Target, small ribosomal subunit protein uS8: MEHDVLARALSAINNAGARGKTKLVVKPVSKLLKAVLSKLKKEKYIEDFKFIDDKKGGIFEIKLSGTINKIGAIKPKFSVTLETYEKYEKRYLPAKDFGRIIVSTPKGVLTHIEAKDKNLGGILLAYVY

Starting design, a 70-residue minibinder: SRANERGARALRRAFLAVVALLRAGKTETPEFNRHLREAKGLLEKYAGSPALRPRVDVWRDFLDRYPVRQ

Structure prediction before any mutation:
């Protein structure tokens, strides 16, 4: 359910970016999706997002920055360790220094760069470049 | 506007073509050089577009790692 909500939202963002749109609305929402959107904003892949109470579980309105080439959920939810990050970077990202993998860790949702800096493994959620 | 959307799609298509060859390990080919040249040319074409500038800046920083060969 929560990963399915995430996967749908990221697919919608990918399609909107491909069309050059500057904003979109996604529903339904989830805590996991909110955490991922917060990280995308910090990394400047989106400009902003806000929750809007539609009295039906809510929606996110997302402002796109125009910097996303591709984004998607990682299925299945692979585990990652400090020793295996490089494998997934090579699998999902176009180059070692370009793009981000979003990881669920004991310290929260982080980029793979932040997680490696904190010596954390976790569960792979998404990729973006 | 339609011009911004056309530019956005052109830039994305050109960038993803370069990415596809990078992932395939084909950076030492005339095909890679051709796509790289096209992508860099589009970056210059749209460098002055306020709407496209954010993606131009990000992609230029990345593509500058790869010189175009004659």
């Amino acid at each position: 359910m929560e990963h399915d909500v995430l996967a749908r939202a990221l697919s919608a963002i990918n399609n909107a970016g491909a069309r050059g749109k500057t904003k979109l609305v996604v529903k339904p929402v989830s805590k996991l999706l909110k955490a991922v959107l917060s990280k995308l904003k910090k990394e400047k892949y989106i400009e902003d997002f806000k929750f809007i109470d539609d009295k039906k579980g809510g929606i996110f309105e997302i402002k796109l920055s125009g910097t996303i080439n591709k984004i998607g959920a990682i299925k299945p939810k692979f585990s990652v360790t400090l020793e295996t990050y490089e494998k997934y970077e090579k699998r999902y990202l176009p180059a070692k220094d370009f793009g981000r993998i979003i990881v669920s860790t004991p310290k929260g949702v982080l980029t793979h760069i932040e997680a490696k800096d904190k010596n954390l493994g976790g569960i792979l959620l998404a990729y973006v470049y | 506007s339609r011009a911004n959307e056309r530019g956005a799609r052109a830039l994305r298509r050109a960038f993803l073509a370069v990415v596809a060859l990078l992932r395939a390990g084909k950076t030492e080919t005339p095909e890679f050089n051709r796509h790289l040249r096209e992508a860099k040319g589009l970056l210059e074409k749209y460098a002055g577009s306020p709407a496209l500038r954010p993606r131009v800046d990000v992609w230029r920083d990345f593509l500058d790692r790869y010189p175009v060969r004659q």

The site on uS8 consisted largely of loops, one around Gly66 and Thr67 and another running from Leu93 to Phe98, together with the strand residue Asn69 and neighbouring helices. The starting binder met it with helices 1 and 3. On helix 1, Arg12 lay against target Ala18 and hydrogen-bonded to the Asn69 backbone, Phe15 rested on target Asn69 and Phe98, Val19 met target Pro94, and Arg23 hydrogen-bonded to the backbone of target Arg91 and Leu93. On helix 3, Arg55 hydrogen-bonded to the backbone of target Gly66, Val58 touched target Thr67 and Phe98, Trp59 hydrogen-bonded to target Asn69, and Phe62 covered target Ala95 and Phe98.

All structures and effects described here were computed from predictions of the interface, not measured. Each mutant carried substitutions in the binder and was compared with the baseline, the best design up to that point.

## Mutant 1: Leu22Arg and Arg23Glu

Together, Leu22Arg and Arg23Glu on helix 1 were predicted to be deleterious. Leu22 had only grazed target Pro94, while Arg23 had hydrogen-bonded to the backbone of target Arg91 and Leu93. The mutant could not be placed reliably on the target. Glutamate cannot donate hydrogen bonds as arginine does, which may have mattered, but the effects of the two substitutions could not be separated.

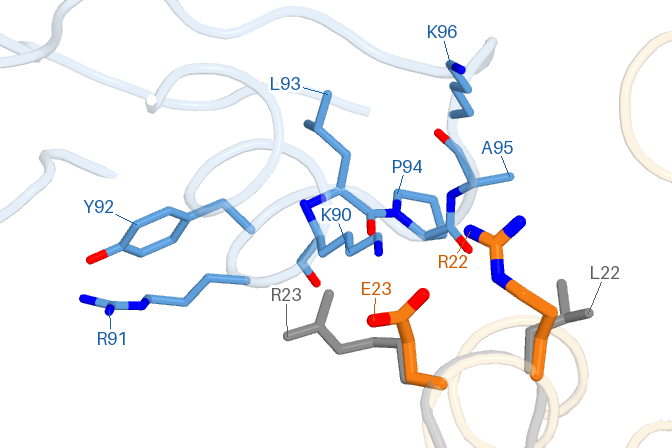
Leu22Arg and Arg23Glu laid onto the baseline pose beside target Lys90 to Lys96, with old side chains gray, new ones orange and target residues blue. Dashes in these pictures mark polar contacts in a single prediction; the text goes by what most predictions agree on, which may be fewer bonds.

## Mutant 2: Arg23Asp

Arg23Asp alone was predicted to be deleterious. No trustworthy pose emerged, so the contacts of the aspartate were unknown. A short acidic side chain would probably be a poor partner for the backbone carbonyls of target Arg91 and Leu93, which arginine had reached.

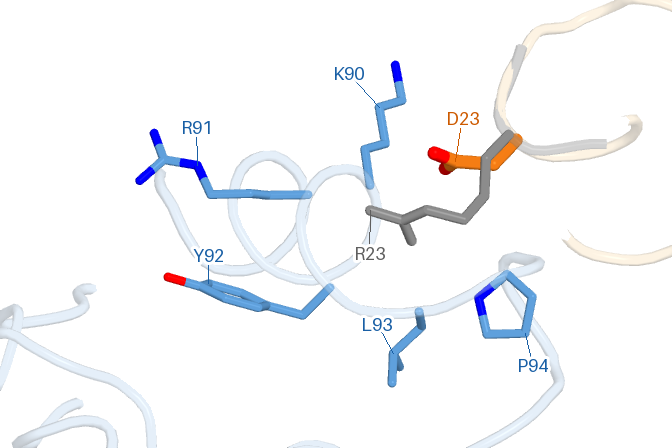
Arg23Asp laid onto the baseline pose, with target Lys90 to Pro94.

## Mutant 3: Phe62Trp

On helix 3, Phe62Trp was predicted to be neutral, and the starting design remained the baseline. The larger ring stayed on target Phe98 and exchanged Ala95 for Pro94, while binder Phe15 lost its contact with target Asn69. The extra aromatic surface appeared to rearrange the packing without improving it.

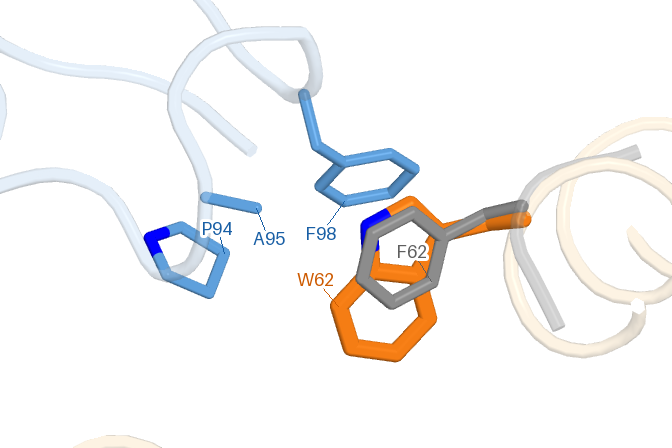
Phe62Trp with target Pro94, Ala95 and Phe98.

## Mutant 4: Ala8Tyr and Phe15Tyr

The helix 1 pair Ala8Tyr and Phe15Tyr was predicted to be deleterious. Ala8 had scarcely reached target Gly20, and Phe15 had rested on target Asn69 and Phe98. The mutant's placement was too uncertain to assign new contacts. Crowding at position 8 or burial of a hydroxyl at position 15 could each have been responsible.

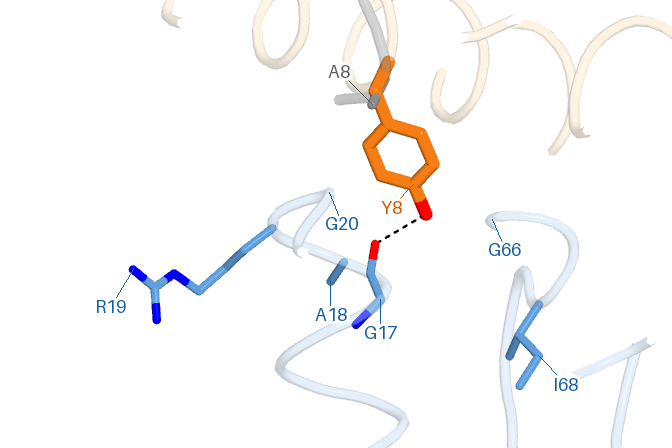
Ala8Tyr with target Gly17 to Gly20, Gly66 and Ile68.

## Mutant 5: Leu22Ile and Phe62Leu

Combining Leu22Ile on helix 1 with Phe62Leu on helix 3 was predicted to be beneficial, and both entered the baseline. Ile22, like the leucine before it, only brushed target Pro94. Leu62 kept the contact with target Phe98 and moved from Ala95 to Pro94. Its flexible aliphatic side chain may have fitted well between the proline and phenylalanine rings. Reaching Pro94 was not a full explanation, since tryptophan had done so too, and neither substitution was tested alone.

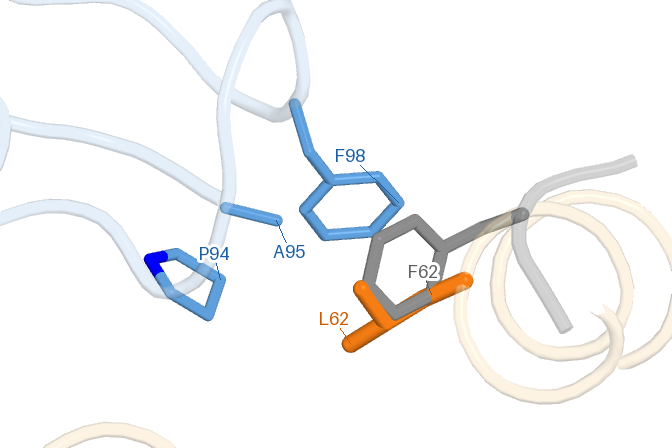
Phe62Leu with target Pro94, Ala95 and Phe98.

## Mutant 6: Arg65Trp

The prediction for Arg65Trp, on helix 3, was deleterious. In the new baseline, Arg65 hydrogen-bonded to the backbone of target Lys96, but with tryptophan there the binder had no dependable pose. A rigid indole probably could not stand in for the long, flexible donor.

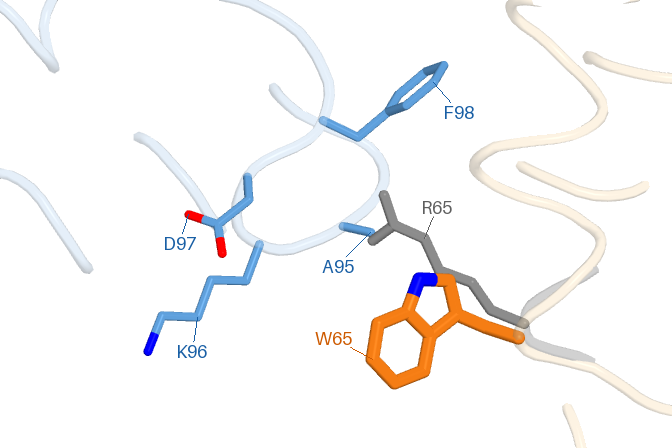
Arg65Trp with target Ala95, Lys96, Asp97 and Phe98.

## Mutant 7: Leu62Ile

Leu62Ile was predicted to be deleterious. Leucine had sat against target Pro94 and Phe98, whereas the isoleucine mutant could not be positioned with confidence. The two side chains are equal in size and similarly hydrophobic, which suggested that shape mattered here and that branching next to the backbone fitted poorly.

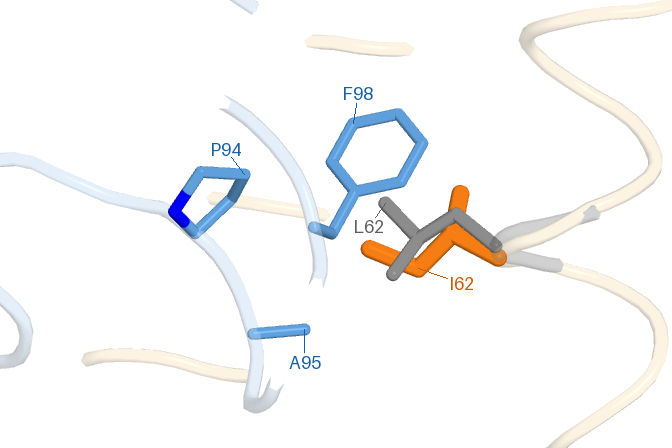
Leu62Ile with target Pro94, Ala95 and Phe98.

## Mutant 8: Phe15Val

A deleterious effect was predicted for Phe15Val. In the baseline, the ring on helix 1 spanned target Asn69, Phe98 and Tyr129, while valine made no consistent contact with the target. Binder Trp59 gained contacts with target Phe98 and Tyr129, but these did not compensate. Valine was probably too short to fill the space the ring had occupied.

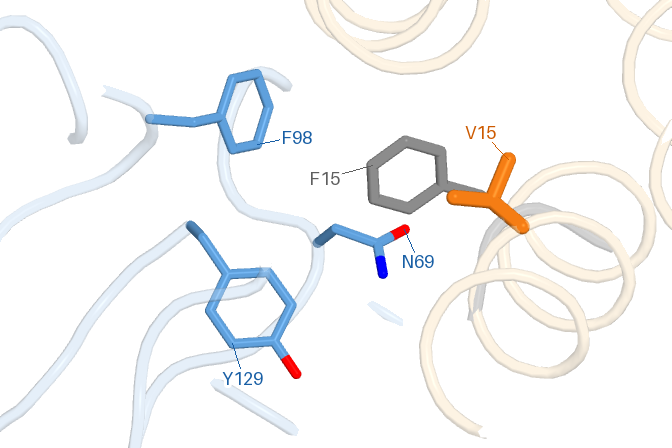
Phe15Val with target Asn69, Phe98 and Tyr129.

## Mutant 9: Phe15Leu and Arg65Tyr

Phe15Leu with Arg65Tyr was predicted to be deleterious. The pair removed both the ring that lay on target Asn69, Phe98 and Tyr129 and the arginine that bonded to the backbone of target Lys96, and it gave no reliable pose. Each position had been sensitive to another substitution made alone, so either could have contributed.

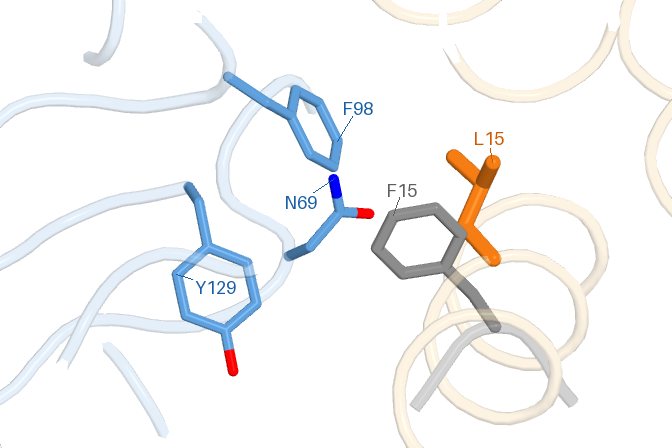
Phe15Leu with target Asn69, Phe98 and Tyr129.

## Mutant 10: Val58Asn

Val58Asn, on helix 3, came out neutral in the prediction and was not kept. Valine had made nonpolar contact with target Thr67 and Phe98, and asparagine instead hydrogen-bonded to the Thr67 backbone. The polar contact seemed to be worth about as much as the packing it replaced.

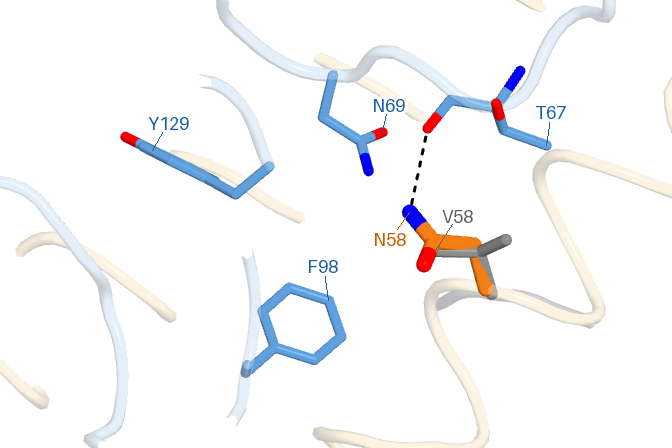
Val58Asn with target Thr67, Asn69, Phe98 and Tyr129.

## Mutant 11: Asp61Gly

Asp61Gly was predicted to be neutral, leaving the baseline unchanged. Both aspartate and glycine at this helix 3 position made only glancing contact with target Phe98, so the side chain apparently contributed little.

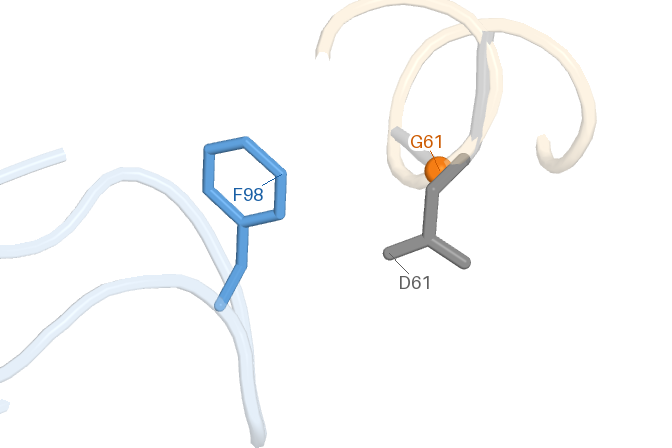
Asp61Gly with target Phe98.

## Mutant 12: Arg23Phe

Arg23Phe was predicted to be beneficial and was carried forward. In the baseline, Arg23 hydrogen-bonded only to the backbone of target Arg91. Phenylalanine gave up that bond and lay across target Tyr92, Leu93 and Pro94. These residues offer nonpolar surface, and covering it was probably worth more than a hydrogen bond that had to compete with water.

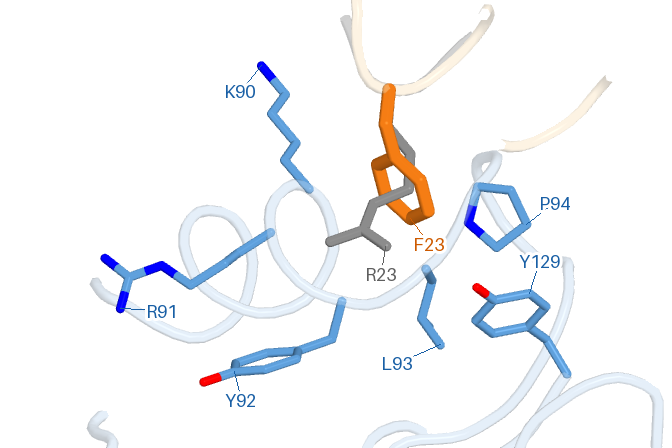
Arg23Phe with target Lys90 to Pro94 and Tyr129.

## Mutant 13: Asp61Gln

The predicted effect of Asp61Gln was neutral, and aspartate stayed. Asp61 now rested against target Phe98, and glutamine did the same. The contact did not appear to depend on a negative charge.

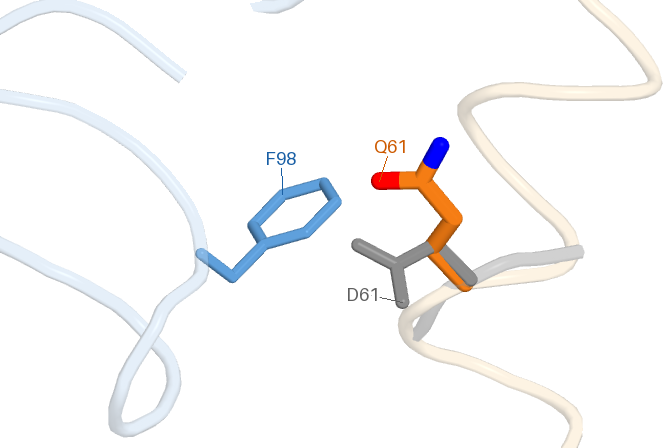
Asp61Gln with target Phe98.

## Mutant 14: Val19Leu

Val19Leu, on helix 1, was predicted to be strongly deleterious. Leucine touched target Pro94 and Tyr129 just as valine had, but contacts disappeared elsewhere: binder Arg9 came off target Arg19, binder Asp61 off target Phe98, and binder Leu62 off target Pro94. The longer side chain may have acted as a wedge, keeping its own partners while holding parts of both helices away from theirs.

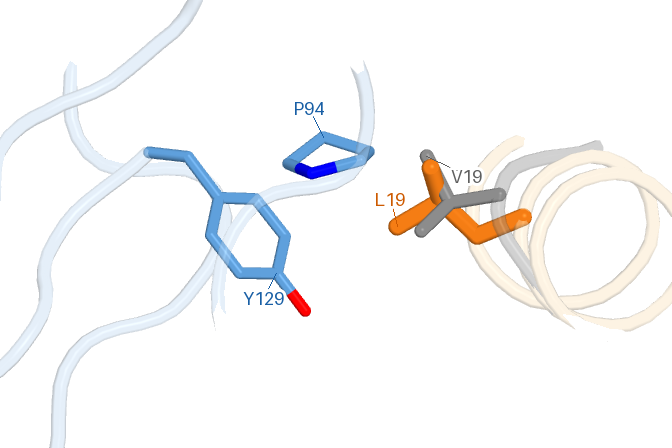
Val19Leu with target Pro94 and Tyr129.

## Mutant 15: Arg65Trp

On the baseline containing Phe23, Arg65Trp was predicted to be strongly deleterious. This time the new contacts could be read. Tryptophan leaned on target Ala95, the hydrogen bond to the target Lys96 backbone was gone, and binder Arg9 lost touch with target Arg19. Together with mutant 6, this suggested that nonpolar bulk was a poor exchange for arginine's bond to the loop.

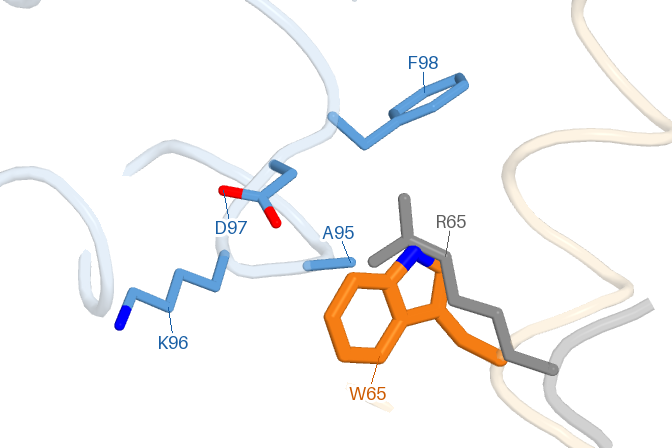
Arg65Trp with target Ala95 to Phe98.

## Mutant 16: Val58Ile

Val58Ile was predicted to be neutral and was not adopted. Isoleucine met the same target residues as valine, Thr67 and Phe98. There seemed to be room for an extra carbon but little for it to gain.

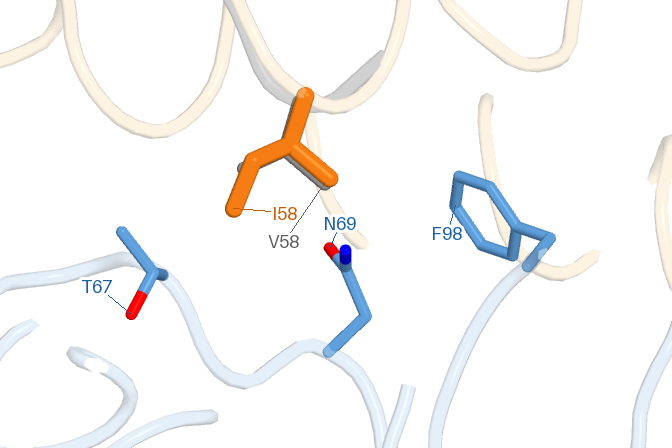
Val58Ile with target Thr67, Asn69 and Phe98.

## Mutant 17: Asp61Leu

For Asp61Leu the prediction was neutral, so the baseline stood. Leucine lay against target Phe98 as aspartate had. With glycine, glutamine and leucine all tolerated, position 61 looked peripheral despite its closeness to that ring.

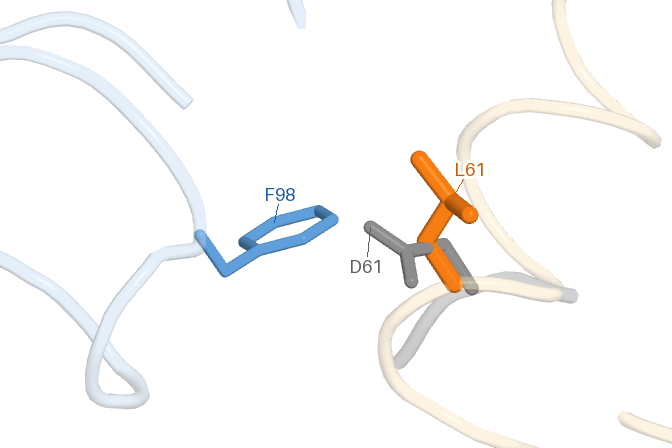
Asp61Leu with target Phe98.

## Mutant 18: Phe23Tyr

Phe23Tyr was predicted to be strongly deleterious. Tyrosine stayed on target Leu93 and Pro94, but a hydrogen bond to the backbone of target Tyr92 replaced the packing against that residue. Accommodating the hydroxyl may have shifted the ring or carried a desolvation cost, although the contacts did not account for so large an effect.

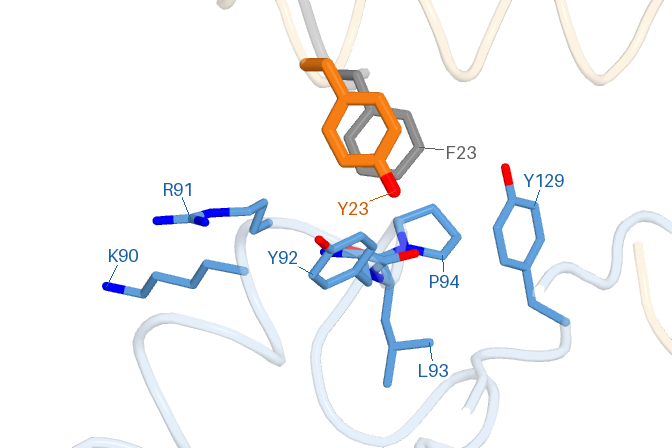
Phe23Tyr with target Lys90 to Pro94 and Tyr129.

## Mutant 19: Trp59Gln

Trp59Gln, on helix 3, was predicted to be strongly beneficial and joined the baseline. Glutamine hydrogen-bonded to target Asn69 as tryptophan had, and the gains appeared elsewhere. Binder Arg55 formed hydrogen bonds to target Asn69 and the Ile68 backbone, and binder Glu5 formed a salt bridge with target Lys21. A plausible reading was that the slimmer amide did the indole's polar job while letting its neighbours settle more closely against the target.

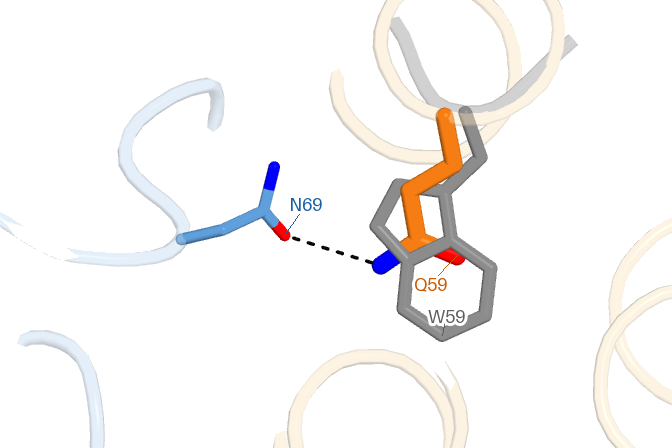
Trp59Gln with target Asn69.

## The resulting design

The best design was mutant 19, which carried Leu22Ile, Arg23Phe, Trp59Gln and Phe62Leu. Relative to the start, this combination was predicted to be strongly beneficial, and its interface was modelled with confidence.

Final sequence: SRANERGARALRRAFLAVVALIFAGKTETPEFNRHLREAKGLLEKYAGSPALRPRVDVQRDLLDRYPVRQ

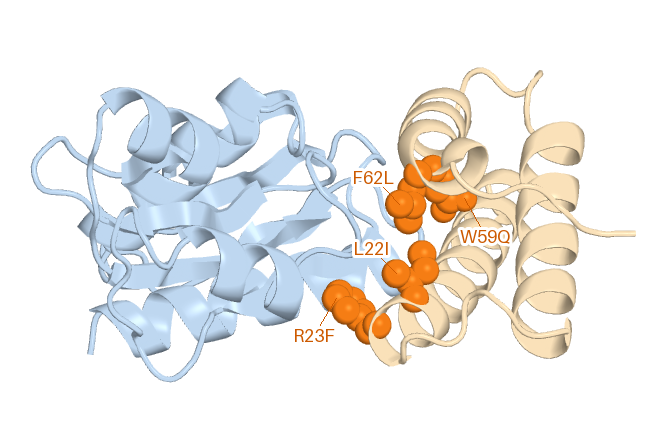
The whole final complex, with the target pale blue, the binder pale orange and the side chains that differ from the start as orange spheres.

## What uS8 wanted from a binder

The predictions favored a closely fitted nonpolar core over target Pro94, Phe98 and their neighbours, carried by binder positions 15, 19, 23 and 62. They preferred phenylalanine at 15 to bridge target Asn69 and Phe98, a compact valine at 19 against target Pro94 and Tyr129, and phenylalanine at 23 along target Tyr92 to Pro94. Leucine was favored at 62, though its advantage over phenylalanine was seen only alongside Ile22.

Around that core, they favored flexible polar side chains. Glutamine at 59 suited target Asn69 far better than tryptophan, and arginine at 65 reached the target Lys96 backbone. Other binder residues contributed in the final model without having been varied: Arg12 and Arg55 hydrogen-bonded around target Asn69, Leu16 rested on it, Arg9 lay along target Ala18 and Arg19, and Glu5 paired with target Lys21. Binder positions 58 and 61 accepted both polar and nonpolar replacements.

The predictions disfavored an acidic residue at 23, a small side chain at 15 and tryptophan at 65. They also disfavored changes in the core that would usually pass as conservative: an extra carbon at 19, a hydroxyl on the ring at 23, or a shifted branch at 62.